Scientist: Which surface does this minibinder cover on its target, a DUF4242 domain-containing protein from unclassified Chloroflexota?

Colleague: It covers part of a beta sheet, pairs with a strand on either side, and meets the target's long tail. All structures and binding changes here are computed, with nothing measured at the bench.

Scientist: Here is the target: MPSFLAETYLARPGKARLRSAQRARGAAKKLAEHGTRIRFVRSIYVPNDEICFLVFDAISADAVEDACARAGIRFERVVEAVESPLPTSRTVPTFRHNSPVGERRRR

And the starting binder: SSSPYRLLIVPSDDGGLWLYLTSDDTVVSPLSLHDKRKTRPYFKSEKAREYLIRILKEALKEVERRLGPNSPLSRQVRRALEELEQ

Each mutant is compared with the parent sequence, the best design so far. What do the binder edits Arg6Phe and Pro41Arg do?

Colleague: Arg6, on the binder's first strand, forms a salt bridge with target Glu83; loop residue Pro41 has no lasting contact. The mutant ranks worse. Phe6 rests on target Pro85, and Arg41 grazes target Arg96. Losing the charge pair may be the cost.

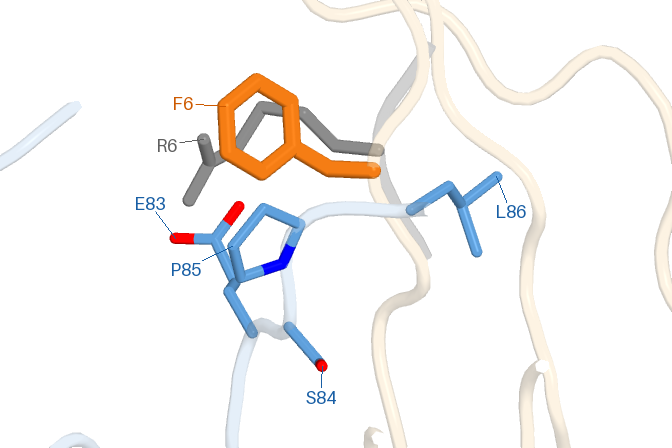
Arg6Phe beside target Glu83 to Leu86, with the old side chain gray, the new one orange and target residues blue. Each close-up shows one of several predicted models, with close polar atoms joined by dashes; some don't hold up in repeat predictions, and the text doesn't count them.

Scientist: What about Ser29Pro with Leu67Ile?

Colleague: Third-strand Ser29 hydrogen-bonds to the backbone of target Phe95, and first-helix Leu67 touches target Pro2, Glu80 and Val82. Predicted binding is far worse. Pro29 only brushes target Asn48, Ile67 keeps just Glu80, and binder Asp25 loses its polar links. Proline lacks a backbone NH and may distort the strand.

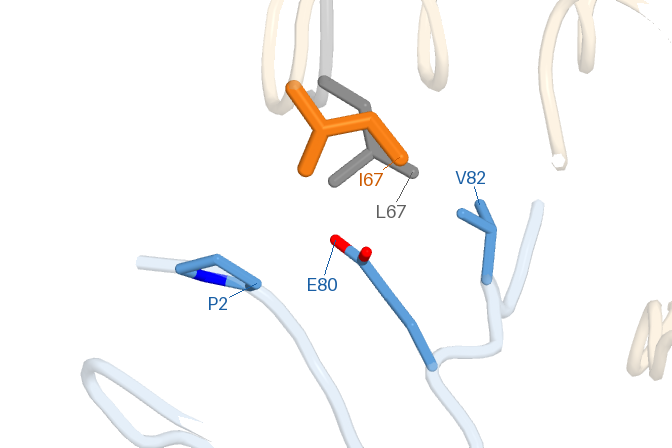
Leu67Ile beside target Pro2, Glu80 and Val82.

Scientist: And Leu52Gln with Leu73Met?

Colleague: Leu52, in the first helix, lies against target Phe95; Leu73, in the second, meets target Ala81 and Val82. The modelled interface deteriorates. Gln52 holds no contact, and Met73 retains only Val82. A polar amide probably suits the target's aromatic ring poorly, though either edit could be responsible.

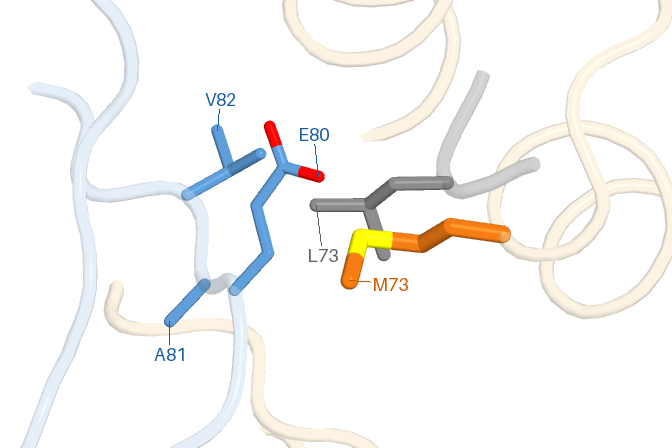
Leu73Met near target Glu80, Ala81 and Val82.

Scientist: How do Asp25Pro and Ile55Leu fare?

Colleague: Loop residue Asp25 pairs with target Arg42, while its backbone bonds to target Arg17 and Tyr45. Helical Ile55 touches target Phe95. This mutant ranks far worse. Pro25 merely skims target Ser43 and Ile44, and Leu55 turns to target Leu86. Proline offers neither a charge nor a backbone donor, which plausibly loosens this side of the interface.

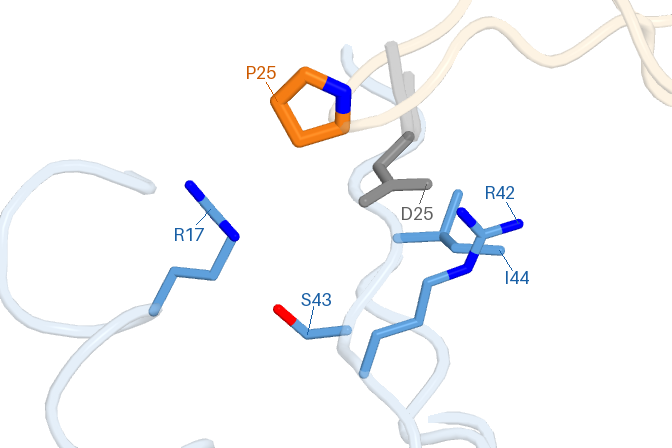
Asp25Pro with target Arg17, Arg42, Ser43 and Ile44.

Scientist: What happens with Tyr5Ala and Leu8Arg?

Colleague: Tyr5, just before the first strand, touches target Val92, and Leu8 sits against target Leu5, Phe53 and Glu83. By the model, binding is far less likely. No reliable arrangement of the complex emerges, so I can only infer that a charge is unwelcome on that largely hydrophobic patch.

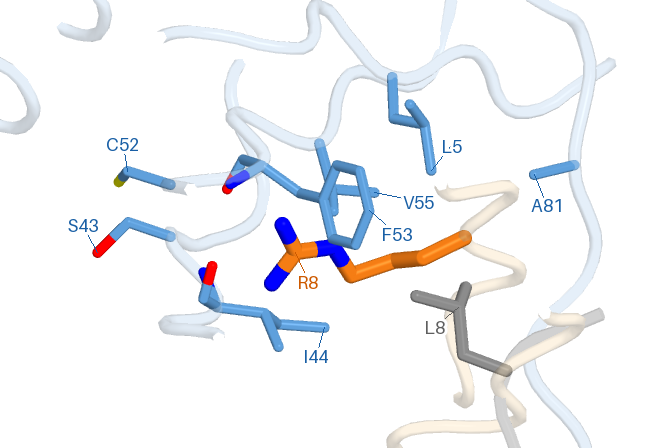
Leu8Arg laid onto the earlier pose, near target Leu5, Ile44 and Phe53.

Scientist: And Ile9Gln with Tyr20Phe?

Colleague: Ile9 pairs backbones with target Val82, and second-strand Tyr20 lies on target Val46 and Phe53. The mutant is predicted to bind far worse, and its placement is too uncertain to read contacts. Glutamine might support the strand less well, or the tyrosine hydroxyl might matter.

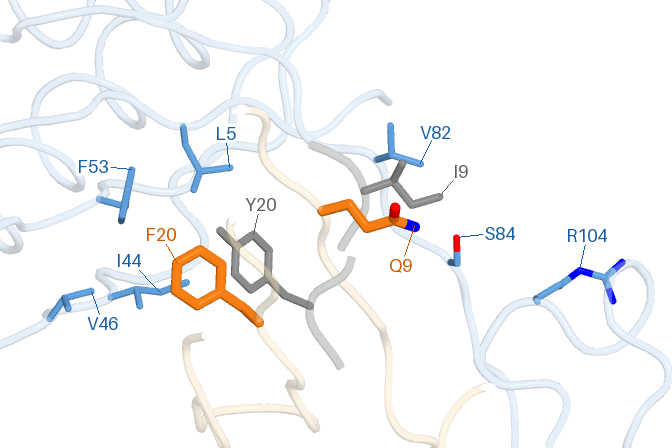
Tyr20Phe and Ile9Gln with target residues including Val46, Phe53 and Val82.

Scientist: What of Tyr5Phe with Ile9Leu?

Colleague: The parent sequence has Tyr5 on target Val92 and Ile9 bonded to target Val82. The ranking is about the same. Phe5 keeps Val92 and adds target Leu86, while Leu9 preserves the backbone bond. Keeping a ring and a hydrophobic strand residue seems sufficient, but neither edit is carried forward.

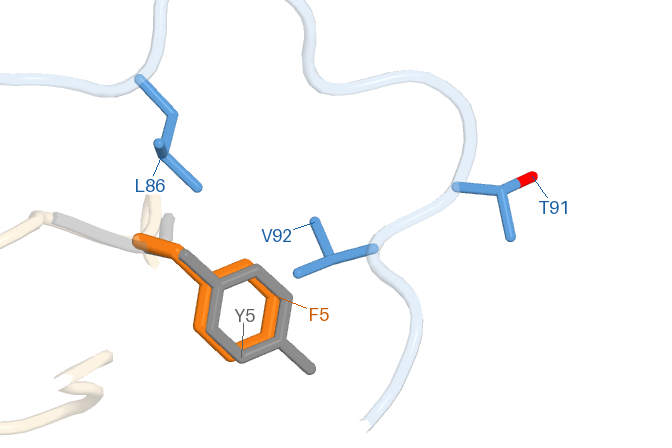
Tyr5Phe beside target Leu86, Thr91 and Val92.

Scientist: Suppose Tyr20Phe comes with Leu67Tyr?

Colleague: Tyr20 covers target Val46 and Phe53; Leu67 meets target Pro2, Glu80 and Val82. The modelled interface deteriorates sharply. The binder shifts, putting Phe20 on target Ile44 and Phe53, while Tyr67 hydrogen-bonds to Glu80 and touches Val82. Both mutants carrying Phe20 fall far, which casts suspicion on it without isolating it.

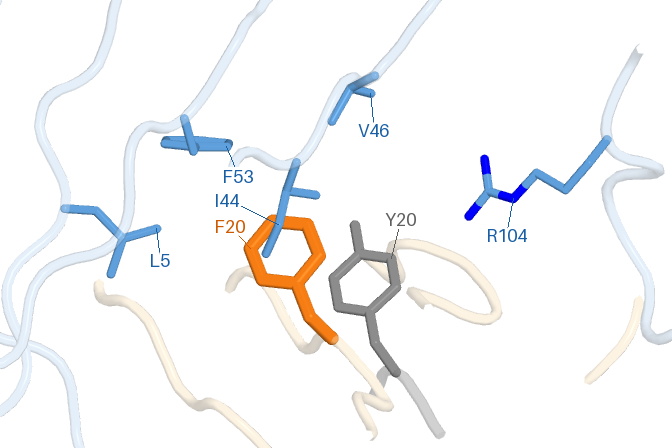
Tyr20Phe near target Leu5, Ile44, Val46 and Phe53.

Scientist: How about Ala59Leu with Leu73Ala?

Colleague: First-helix Ala59 hardly reaches target Ser84, and Leu73 rests on target Ala81 and Val82. The pair ranks far worse. Neither replacement holds a contact, the binder moves, and its Arg66 loses target Ser3 and Asp57. Redistributing bulk may disturb how the helices sit.

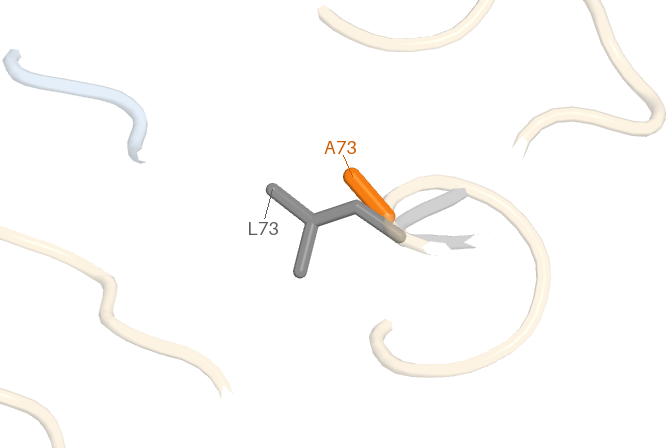
Leu73Ala, with the old binder laid onto the new pose and no target residue close enough to draw.

Scientist: And Leu67Ile with Leu73Gln?

Colleague: Between them, these leucines cover target Pro2 and Glu80 to Val82. Predicted binding worsens. Both new side chains disengage, and binder Arg66 loses its salt bridge to target Asp57. Branching near the backbone at 67, or polarity at 73, may spoil the fit.

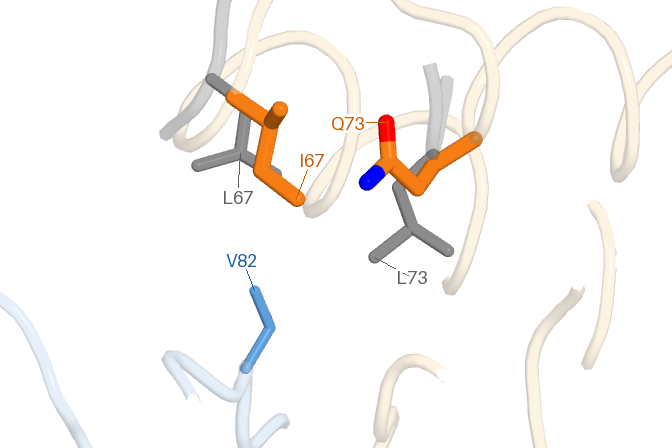
Leu67Ile and Leu73Gln near target Val82, with the old binder laid onto the new pose.

Scientist: What do Pro11Asp and His34Asn do?

Colleague: First-strand Pro11 touches target Val79 and bonds through its backbone to target Arg77; loop residue His34 grazes target Ser99. Predicted binding is essentially unchanged, so the parent sequence stays. Asp11 pairs backbones with target Glu80, perhaps offsetting the lost contacts, and Asn34 has no regular partner.

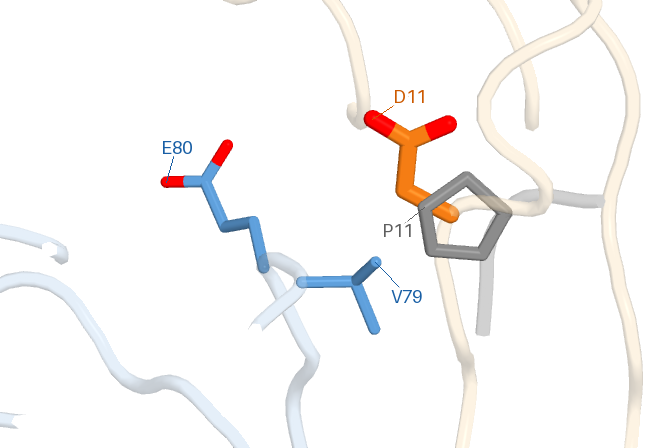
Pro11Asp beside target Val79 and Glu80.

Scientist: What about Leu7Phe with Leu21Ile?

Colleague: First-strand Leu7 pairs backbones with target Ser84, and second-strand Leu21 touches target Val92. This mutant ranks better and becomes the parent sequence. Phe7 keeps the bond and also lies against target Ser84 and Leu86, while Ile21 makes no lasting contact. The broader ring probably covers the start of the tail better, though the edits' effects aren't separated.

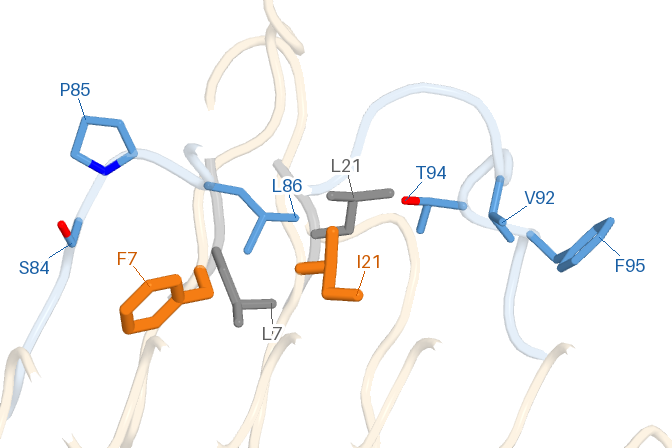
Leu7Phe and Leu21Ile with target residues including Ser84, Leu86 and Val92.

Scientist: And Asp13Pro with Leu67Phe?

Colleague: In this parent sequence, loop residue Asp13 forms a salt bridge with target Arg107, and Leu67 touches only target Glu80. The modelled interface improves, and both edits are carried forward. Pro13 rests on target Arg77, while Phe67 spans target Pro2, Ser3 and Glu80. Binder Phe7 also gains target Pro85 and Pro87. Proline may steady the loop, and the ring may fill space beside the target's amino terminus.

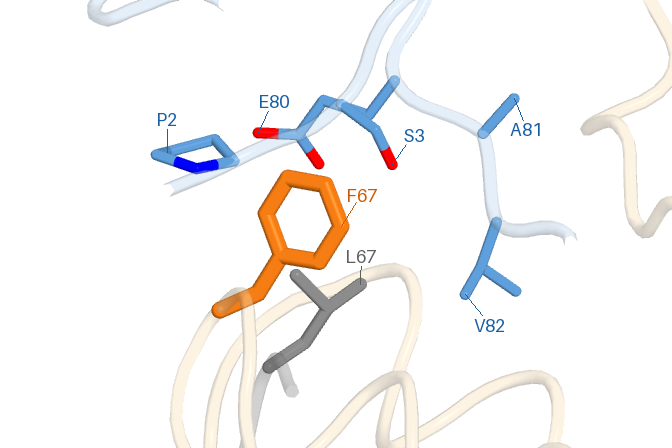
Leu67Phe near target Pro2, Ser3 and Glu80 to Val82.

Scientist: How do Phe7Leu and Pro30Thr fare?

Colleague: Phe7 now lies along target Ser84 to Pro87, whereas third-strand Pro30 has no stable contact. The mutant is less likely to bind, by the model. Leu7 keeps the backbone bond but packs only against target Leu86, and Thr30 finds no partner. That supports a role for the ring, although Thr30 could contribute to the loss.

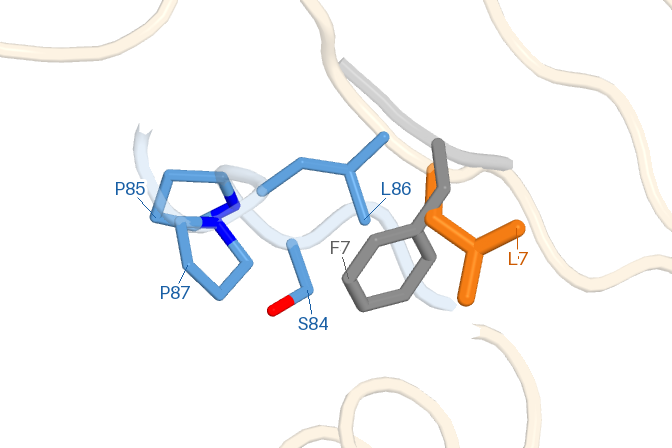
Phe7Leu beside target Ser84 to Pro87.

Scientist: What happens with Ser29Asp and Tyr51Leu?

Colleague: Ser29 brushes target Pro93 and Phe95. First-helix Tyr51 nestles among target Leu86, Pro87, Ser89 and Pro93, hydrogen-bonding to the backbone of Pro87. Predicted binding is much worse. Asp29 has no steady partner, and Leu51 touches target Val92 and Pro93 without that bond. Leucine may hold the tail poorly, or the added charge may be unwelcome.

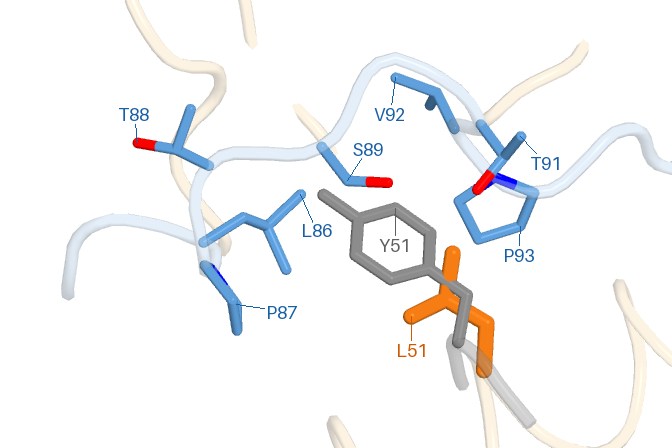
Tyr51Leu with target residues including Pro87, Val92 and Pro93.

Scientist: And Pro30Ser with Tyr42Phe?

Colleague: Pro30 lacks a regular partner, while loop residue Tyr42 pairs backbones with target Arg96 and touches both it and target Asn98. The two designs rank about level, and the parent sequence stays. Ser30 skims target Ser99, and Phe42 retains only Asn98, suggesting some latitude this far along the tail.

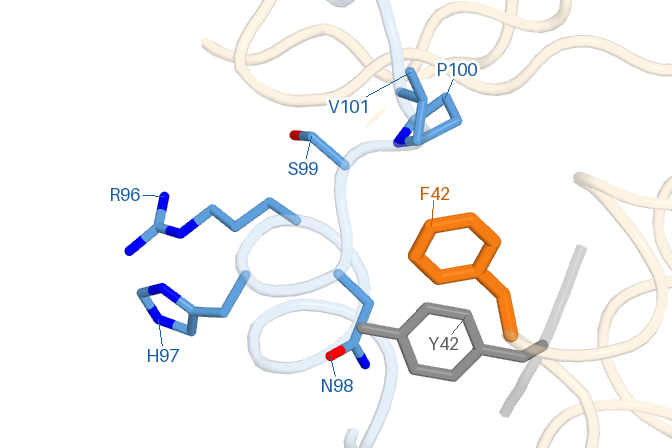
Tyr42Phe beside target Arg96 to Val101.

Scientist: What of Arg6Val with Leu8Met?

Colleague: Arg6 pairs with target Glu83 and touches target Arg42, Ser84 and Pro85; Leu8 sits on target Leu5, Phe53 and Glu83. The modelled interface deteriorates greatly. Val6 meets Arg42 and Glu83 without a salt bridge, and Met8 trades Phe53 for target Ile44. Either loss could matter. Arginine seems worth keeping despite the target's nearby positive charge.

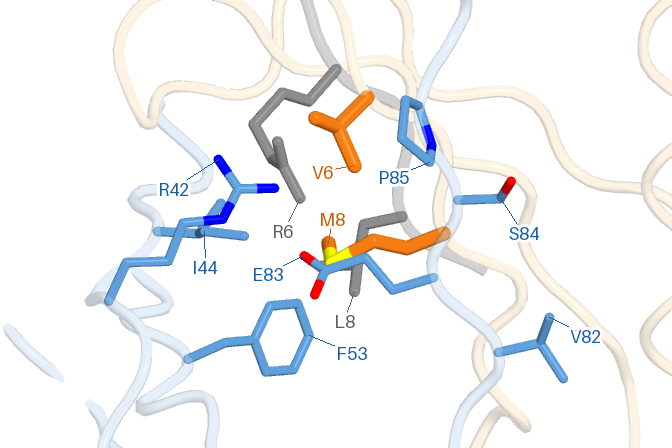
Leu8Met and Arg6Val near target Arg42, Ile44, Phe53 and Glu83.

Scientist: How about Tyr51His with Leu73Ile?

Colleague: Tyr51 holds the tail around target Pro87, and Leu73 now touches target Glu80 and Ala81. Predicted binding hardly changes, and neither edit is kept. In a shifted pose, His51 hydrogen-bonds to target Ser89 and also touches target Thr91 and Pro93, while Ile73 disengages. A polar ring may stand in for tyrosine, and direct contact from position 73 appears dispensable.

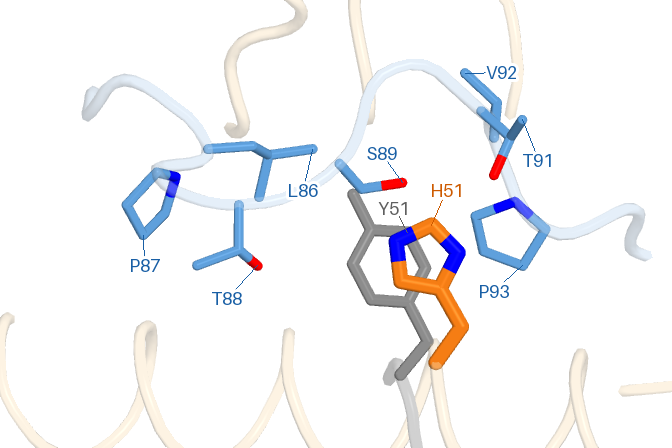
Tyr51His with target residues including Ser89, Thr91 and Pro93.

Scientist: And Arg6Ser with Tyr51Gln?

Colleague: Arg6 supplies the salt bridge to target Glu83, and Tyr51 the packing and hydrogen bond at target Pro87. This mutant ranks far worse. Ser6 only grazes target Ser84 to Leu86, while Gln51 bonds to target Thr91 and touches target Pro93. That hydrogen bond apparently cannot make up for losing both charge and ring.

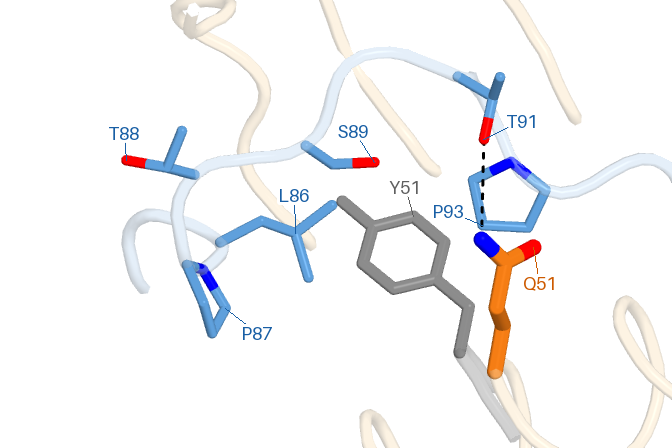
Tyr51Gln with target residues including Pro87, Thr91 and Pro93.

Scientist: Which design is best overall?

Colleague: The one carrying Leu7Phe, Asp13Pro, Leu21Ile and Leu67Phe. It ranks far better than the start, and its interface is predicted with confidence: SSSPYRFLIVPSPDGGLWLYITSDDTVVSPLSLHDKRKTRPYFKSEKAREYLIRILKEALKEVERRFGPNSPLSRQVRRALEELEQ

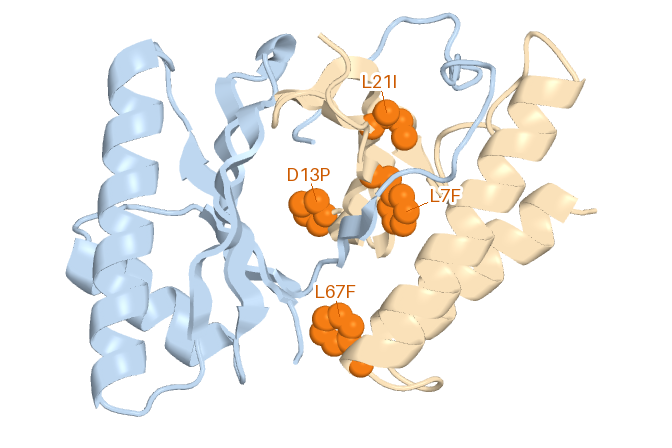
The whole final complex, with the target pale blue, the binder pale orange and side chains that differ from the start as orange spheres.

Scientist: So what does this target want from a binder?

Colleague: The predictions favor a first strand paired with the target's backbone from Val82 to Leu86. That strand carries arginine at 6 for target Glu83, phenylalanine at 7 for the start of the tail, and leucine at 8 for target Leu5 and Phe53. They also favor keeping Tyr20 on target Phe53, Asp25 by target Arg42, a hydrogen-bonding ring at 51, and hydrophobic residues at 52 and 55 around target Phe95. Phe67 beside target Pro2 and Ser3 is favored together with Pro13.

They disfavor mutants that put a charge at 8, proline at 25 or 29, or glutamine at the hydrophobic positions 9, 52 and 73. Since the edits come in pairs, each single-position preference remains an inference.